# Interface substitutions in a minibinder for a four-helix bundle protein

The target is a four-helix bundle protein from the Patescibacteria group.

Target sequence: MRTFRFLELPVYKDGKSFYRKCLFLTKNLNKQYWELGDQLRRAALSVCLNIAEGSAKYSDKDFKRFLENSLGSINEAIACLDIAYDNSLIKKATYEDLKVLAESITKQLEGLAKKLRSS

Starting binder sequence: MSARELVAEFRRVARERGRDPSPEEIRELVRRLQRQDPAETLRFLAAEYRDALESGDQDALSDIYALVVAAQDAGDDEFFDALLAELDRVAASL

Backbone model:
């Protein structure tokens, strides 16, 4: 079944989980950090959207390119989280959990991209 | 033991150890809270969230966020959904 196949991908489900955490922890930032929160939310959402758009491509080369875009978005989100931690906006345990989830998403995206090169 | 007493004890133990709680320790606290009395836990966390929002206490907010993140991974989806709904209701009421 090709219609909306991305909905069943474990990496897409994990991406939504990552986004939901980022959405909540940026909900009530002080005004001076509103831009940081916006950037984090946009980066986290882009992880999910690139997976979805890539899954609609018939070309493995195009799908792989969108997976690489998603990897770039994960890195951007981690940079935002690192800045948030440095400014005491999130606790150490929160930052560590989100890093672990981001690492898992990264490994899943790399594994998926590797399979596309093999097919 | 009440949700307030459990959280106070958790904070006290963390201070005595002289280190930040690990993610696993926070997840265990959440599991205790939701097993003991989920309705009372939701009322307690809602009250703490309201107080933190009204005072602008970013440190208290970040503590609540750590509990929310841990609750997502603690394995009780029904409690987690109820927690998020309750916190959203508090924010909307302000």
């Amino acid at each position: 079944m090709r219609t909306f196949r991305f909905l069943e991908l474990p990496v897409y489900k994990d991406g939504k989980s990552f986004y939901r955490k980022c959405l909540f922890l940026t909900k009530n930032l002080n005004k001076q950090y509103w831009e940081l929160g916006d950037q984090l939310r946009r980066a986290a959402l882009s992880v999910c959207l690139n997976i979805a758009e890539g899954s609609a491509k018939y070309s493995d080369k195009d799908f792989k390119r969108f997976l690489e875009n998603s990897l770039g978005s994960i890195n951007e989100a981690i940079a935002c989280l690192d800045i948030a931690y440095d400014n005491s906006l999130i606790k150490k345990a929160t930052y560590e959990d989100l890093k672990v989830l981001a690492e898992s998403i990264t490994k899943q995206l790399e594994g998926l991209a590797k399979k596309l090169r093999s097919s | 033991m009440s949700a307030r007493e459990l959280v106070a004890e958790f904070r006290r133990v963390a201070r005595e150890r002289g280190r930040d709680p690990s993610p696993e320790e926070i997840r265990e606290l959440v599991r205790r809270l939701q097993r003991q009395d989920p309705a009372e836990t939701l009322r307690f966390l809602a009250a703490e969230y309201r107080d933190a929002l009204e005072s602008g206490d970013q440190d208290a907010l970040s503590d609540i966020y750590a509990l929310v993140v841990a609750a997502q991974d603690a394995g009780d989806d029904e409690f987690f959904d109820a927690l998020l709904a309750e916190l959203d209701r508090v924010a909307a009421s302000l």

All structures and binding outcomes described here come from computation, not experiment.

## Around target Lys91 and Asp97

The first mutant combines L53I, Q58Y and S62G. In the starting design, which serves as the template, binder Leu53 touches target Asn28, while Gln58 and Ser62 on binder helix 4 meet target Leu89 and Lys91, respectively. The combination is predicted to diminish binding and is dropped. The mutant cannot be placed reliably on the target, so no single substitution can be blamed.

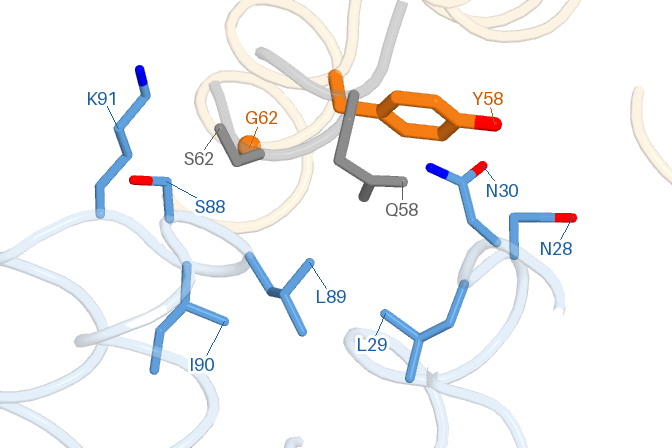
Q58Y and S62G are overlaid on the template's pose near target Asn28, Leu89 and Lys91, with old side chains gray, new ones orange and target residues blue. Each close-up shows one of several predicted models, with close polar atoms joined by dashes; some don't hold up in repeat predictions, and the text doesn't count them.

Next come D20Y, D63V and V69I. Binder Asp20, in a loop, grazes target Lys92; on helix 4, Asp63 forms a salt bridge with target Lys91 and Val69 rests against target Lys21. These substitutions are expected to hurt greatly, and the template stands. No dependable complex emerges. Valine cannot pair with lysine as aspartate does, which may contribute, though the effect is not isolated.

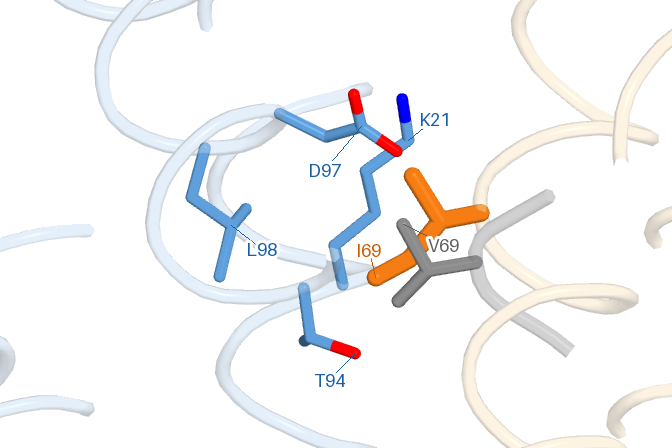
V69I is shown with target Lys21, Thr94, Asp97 and Leu98.

R27K alters a helix 2 arginine that forms a salt bridge with target Asp97. Predicted binding is essentially unchanged, and the template keeps Arg27. Lysine makes the same bridge, suggesting that either positive side chain serves.

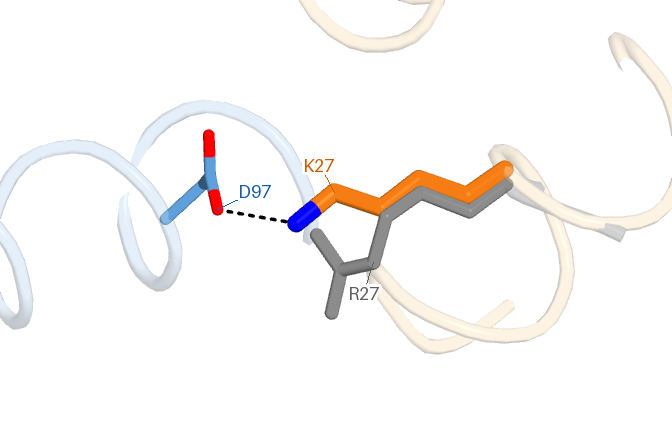
R27K appears beside target Asp97.

## The target helix bearing Phe24

L87A shortens a helix 5 leucine that lies against target Phe24. The substitution is expected to be neutral and is not retained. Ala87 still reaches Phe24 and also meets target Lys27, while binder Asp63 and Ala66 lose their packing against target Lys91. The full bulk of leucine appears dispensable here.

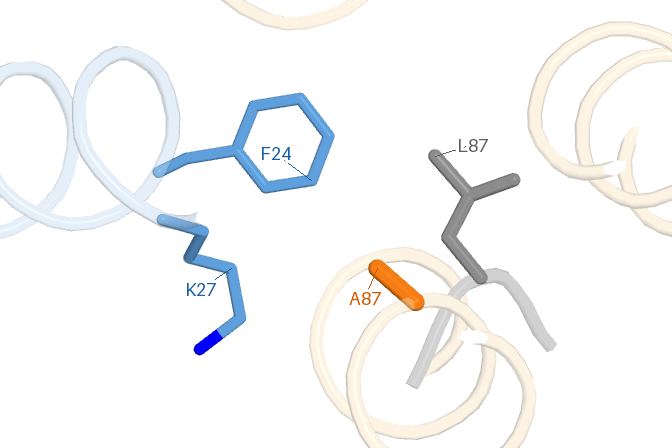
L87A is shown with target Phe24 and Lys27.

The next mutant carries L53S, Y65I and L84D. In the template, Leu53 contacts target Asn28, Tyr65 on helix 4 covers target Phe24 and Leu25, and Leu84 on helix 5 also touches Phe24. The set is predicted to boost binding and becomes the template. Ser53 hydrogen-bonds to Asn28, Ile65 keeps both hydrophobic partners, and Asp84 forms a salt bridge with target Lys27. Adding polar pairs around a preserved nonpolar patch may explain the gain, but the individual contributions are unresolved.

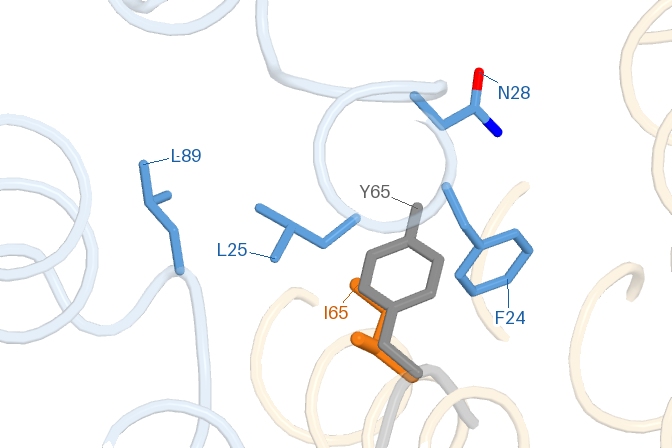
Y65I is shown among target Phe24, Leu25, Asn28 and Leu89.

D81R reverses the charge of a helix 5 aspartate paired with target Arg20. Little change in binding is predicted, so Asp81 stays. Arg81 finds no lasting partner, while binder Gln72 gains contact with Arg20. The lost bridge may be worth little, or the new contact may offset it.

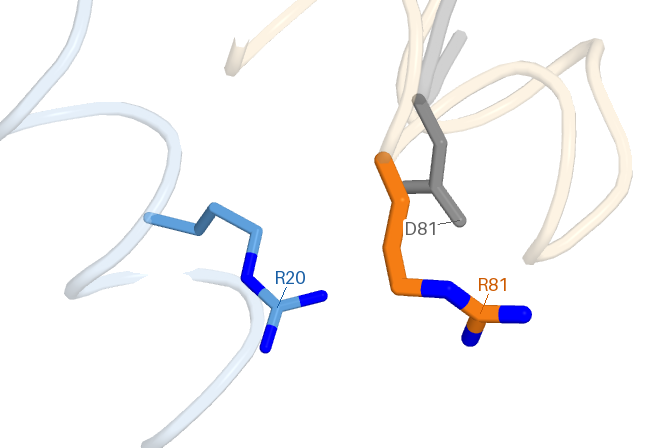
D81R appears with target Arg20.

S22Y, R27Q and I65L are made together. Binder Ser22, in a loop, skims target Ala93, Arg27 pairs with target Asp97, and Ile65 sits against target Phe24 and Leu25. This mutant is predicted to diminish binding sharply and is set aside. Its placement is too uncertain to assign contacts. Lost charge, added loop bulk and altered branching at position 65 are all possible causes.

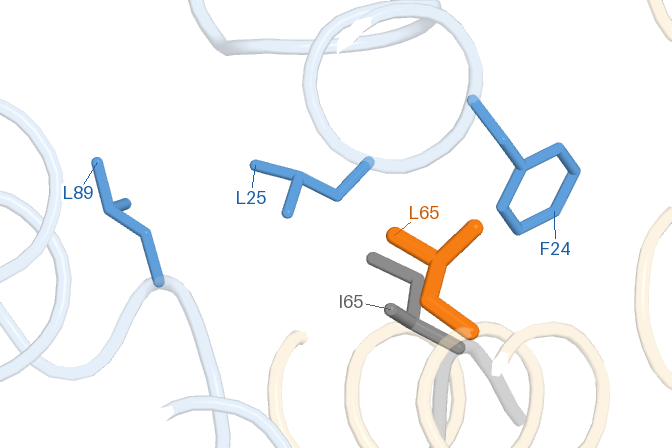
I65L is overlaid on the template's pose beside target Phe24, Leu25 and Leu89.

Another mutant joins R27K, I65V and A91R. Binder Arg27 and Ile65 have the partners just described, whereas Ala91 on binder helix 5 has no consistent contact. The trio is expected to help greatly, and all three substitutions enter the template.

Binder Lys27 keeps the bridge to target Asp97, and Val65 touches target Phe24, Leu25 and Asn28. Binder Arg91 lies against target Lys27 despite their like charges. Elsewhere, binder Gln58 gains hydrogen bonds to the backbone of target Asn28 and Asn30, and binder Asp20 settles against target Lys92, while the binder's Ser53 hydrogen bond and Asp84 bridge disappear. Since R27K alone appears neutral, the gain probably involves one or both of the other substitutions; the smaller valine may let helix 4 seat more favorably.

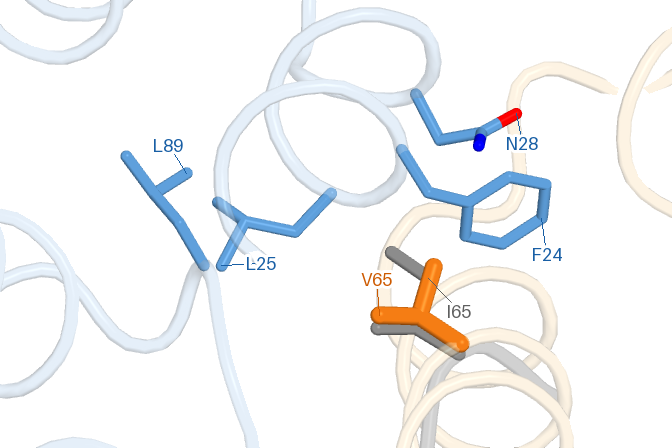
I65V is shown among target Phe24, Leu25, Asn28 and Leu89.

## The target loops and neighboring helices

D20N, Q58N and D63K alter binder residues facing the target's loop region. Asp20 touches target Lys92, Gln58 bonds to the backbone of target Asn28 and Asn30, and Asp63 pairs with target Lys91. The combination is expected to hurt severely and is discarded. With no reliable bound model, the cause is uncertain: asparagine may be too short to reach the backbone, and Lys63 may repel Lys91.

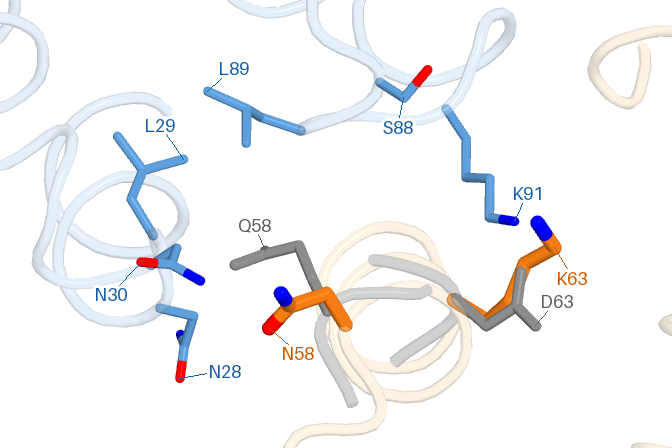
Q58N and D63K are overlaid on the template's pose near target Asn28, Asn30, Leu89 and Lys91.

P23E replaces a helix 2 proline nestled against target Ala93 and Asp97. On its own, it is predicted to diminish binding greatly, so Pro23 remains. Glu23 brings negative charge next to Asp97, making repulsion a likely cause. The binder also loses its Asp20 contact and Gln58 hydrogen bonds. New contacts from binder Phe80 and Asp84 to target Phe24, and from Asp84 to target Lys27, apparently do not compensate.

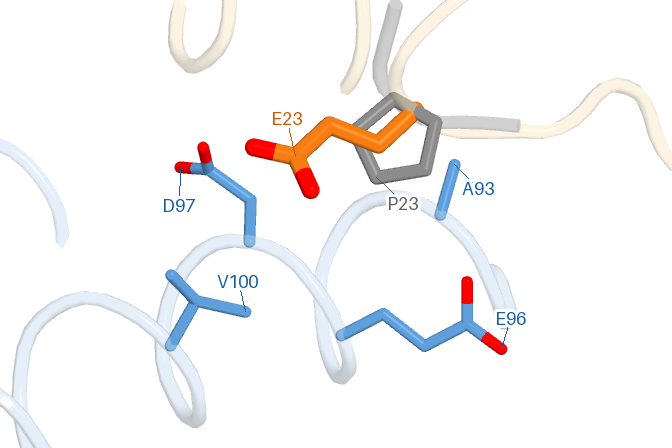
P23E is shown with target Ala93, Glu96, Asp97 and Val100.

L61Q changes a helix 4 leucine in marginal contact with target Asn28. The substitution is expected to hurt, and the template keeps leucine. Gln61 is just as peripheral, but binder Gln58 loses its contacts with target Asn30 and Leu89, and binder Asp63 its packing against target Lys91. Although contacts with target Thr94 and Lys27 appear elsewhere, the pattern suggests that Leu61 helps position this end of its helix.

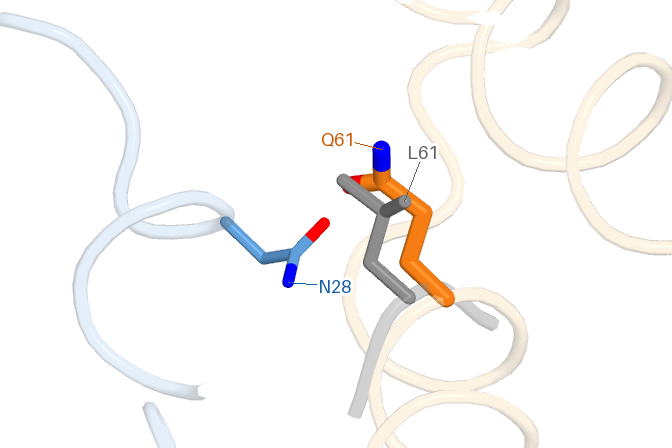
L61Q appears beside target Asn28.

## Near target Asn28 and Lys21

S53L restores the starting residue on helix 3, where serine now has no stable target contact. The reversion is predicted to boost binding and joins the template. Leu53 has no stable partner either, so contacts do not explain the gain. Leucine's stronger preference for helices may steady the binder.

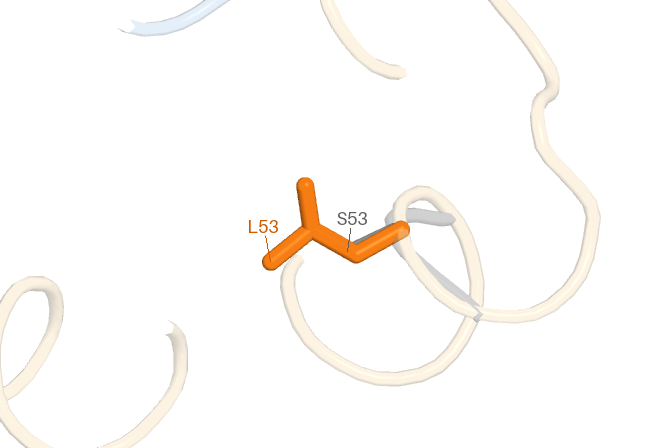
S53L is shown with no target residue near enough to draw.

V69H exchanges the helix 4 valine that leans on target Lys21. Histidine is expected to help and is carried forward. It keeps that contact, hydrogen-bonds to the Lys21 backbone and reaches target Leu25, a mix of polar and ring contacts that plausibly underlies the gain. Binder Tyr49, Leu61 and Asp81 also engage target Phe24, Asn28 and Arg20, respectively. Binder Lys27 loses its bridge to target Asp97, and binder Ala66 leaves target Lys91.

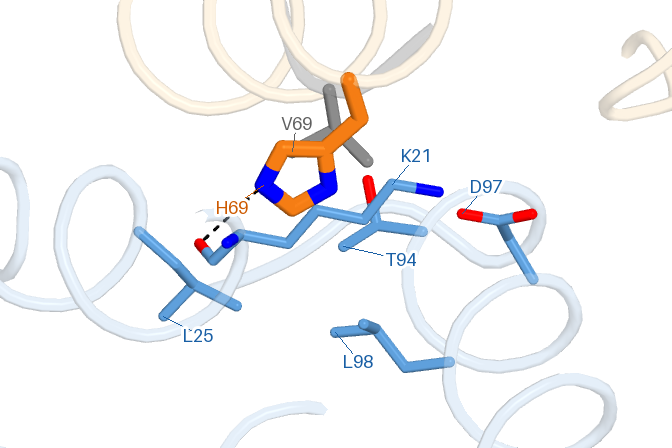
V69H is shown with target Lys21, Leu25, Thr94, Asp97 and Leu98.

L53T revisits binder Leu53, which now brushes target Asn28. The mutant is predicted to diminish binding and is not kept. Thr53 makes no persistent contact, and binder Leu61 parts from Asn28. Like serine, threonine favors helices less than leucine does, consistent with a structural role for this position.

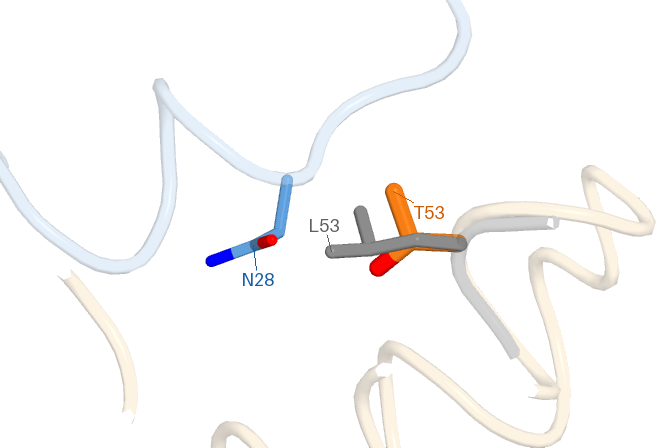
L53T appears with target Asn28.

D73I replaces a helix 4 aspartate that pairs with target Lys21 but also sits near the like-charged target Asp97. The change is expected to hurt greatly, leaving Asp73 in the template. Ile73 touches both residues but cannot form a salt bridge. Binder Tyr49, Gln58 and Val65 each lose a contact, although binder Lys27, Ala66 and His69 gain some. Attraction to Lys21 probably outweighs any repulsion from Asp97.

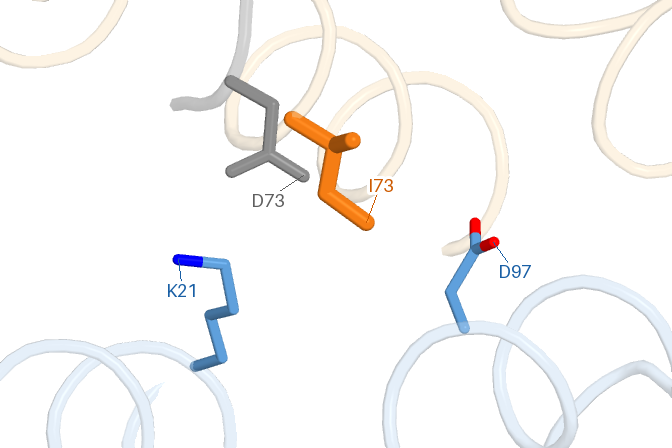
D73I is shown with target Lys21 and Asp97.

D20R, V68F and L87V affect binder Asp20, which contacts target Lys92, and binder Val68 and Leu87, which both meet target Phe24. Together they are predicted to diminish binding steeply, and the template is unchanged. No trustworthy bound arrangement is found. Arg20 on the binder might repel Lys92, Phe68 might crowd Phe24, or valine might suit helix 5 poorly. Lost bulk at position 87 seems a weaker explanation, given the earlier tolerance of alanine.

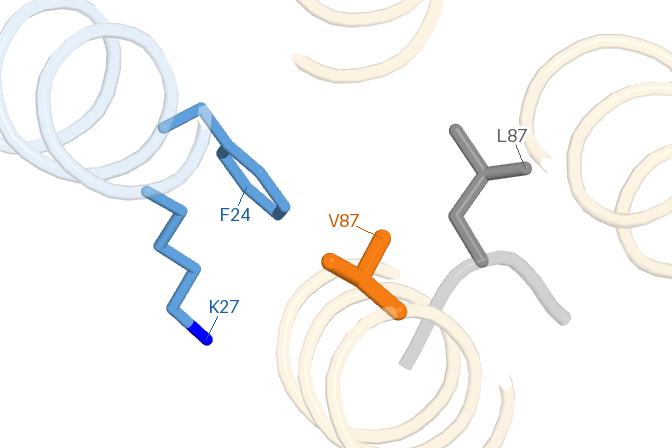
L87V appears with target Phe24 and Lys27.

## The interface as a whole

The best design carries R27K, Y65V, V69H, L84D and A91R relative to the start. These substitutions together are predicted to boost binding greatly, and the interface is modelled with confidence.

Final binder sequence: MSARELVAEFRRVARERGRDPSPEEIKELVRRLQRQDPAETLRFLAAEYRDALESGDQDALSDIVALVHAAQDAGDDEFFDALDAELDRVRASL

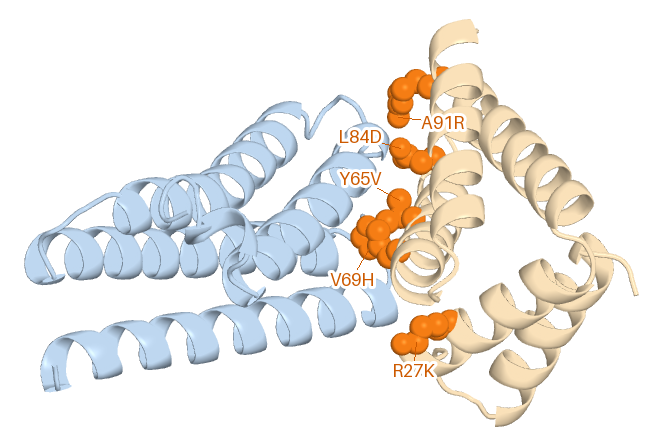
The final complex is shown with the target pale blue, the binder pale orange and side chains that differ from the start as orange spheres.

The predictions favor an interface centered on binder helix 4. Compact nonpolar residues at 65 and 68 cover target Phe24, assisted by binder Tyr49 and Leu87, while histidine at 69 combines packing with a backbone hydrogen bond. Glutamine at 58 reaches the backbone of target Asn28 and Asn30, and glutamine at 72 bonds to target Ser17. Leucines at 53 and 61 are preferred over the polar alternatives tried, despite little direct contact.

Around this center, binder aspartates meet the target's positive charges: 73 pairs with Lys21, 59 and 63 with Lys91, 81 and 84 with Arg20, and 88 with Lys27. Asp73 has the clearest individual support, whereas position 81 tolerates charge reversal. The predictions argue against a nonpolar replacement at 73 and against swapping binder Pro23 for an acid beside target Asp97. More tentatively, because the evidence comes from combined substitutions, they disfavor replacing binder Asp20, Gln58 or Asp63, or enlarging Val68.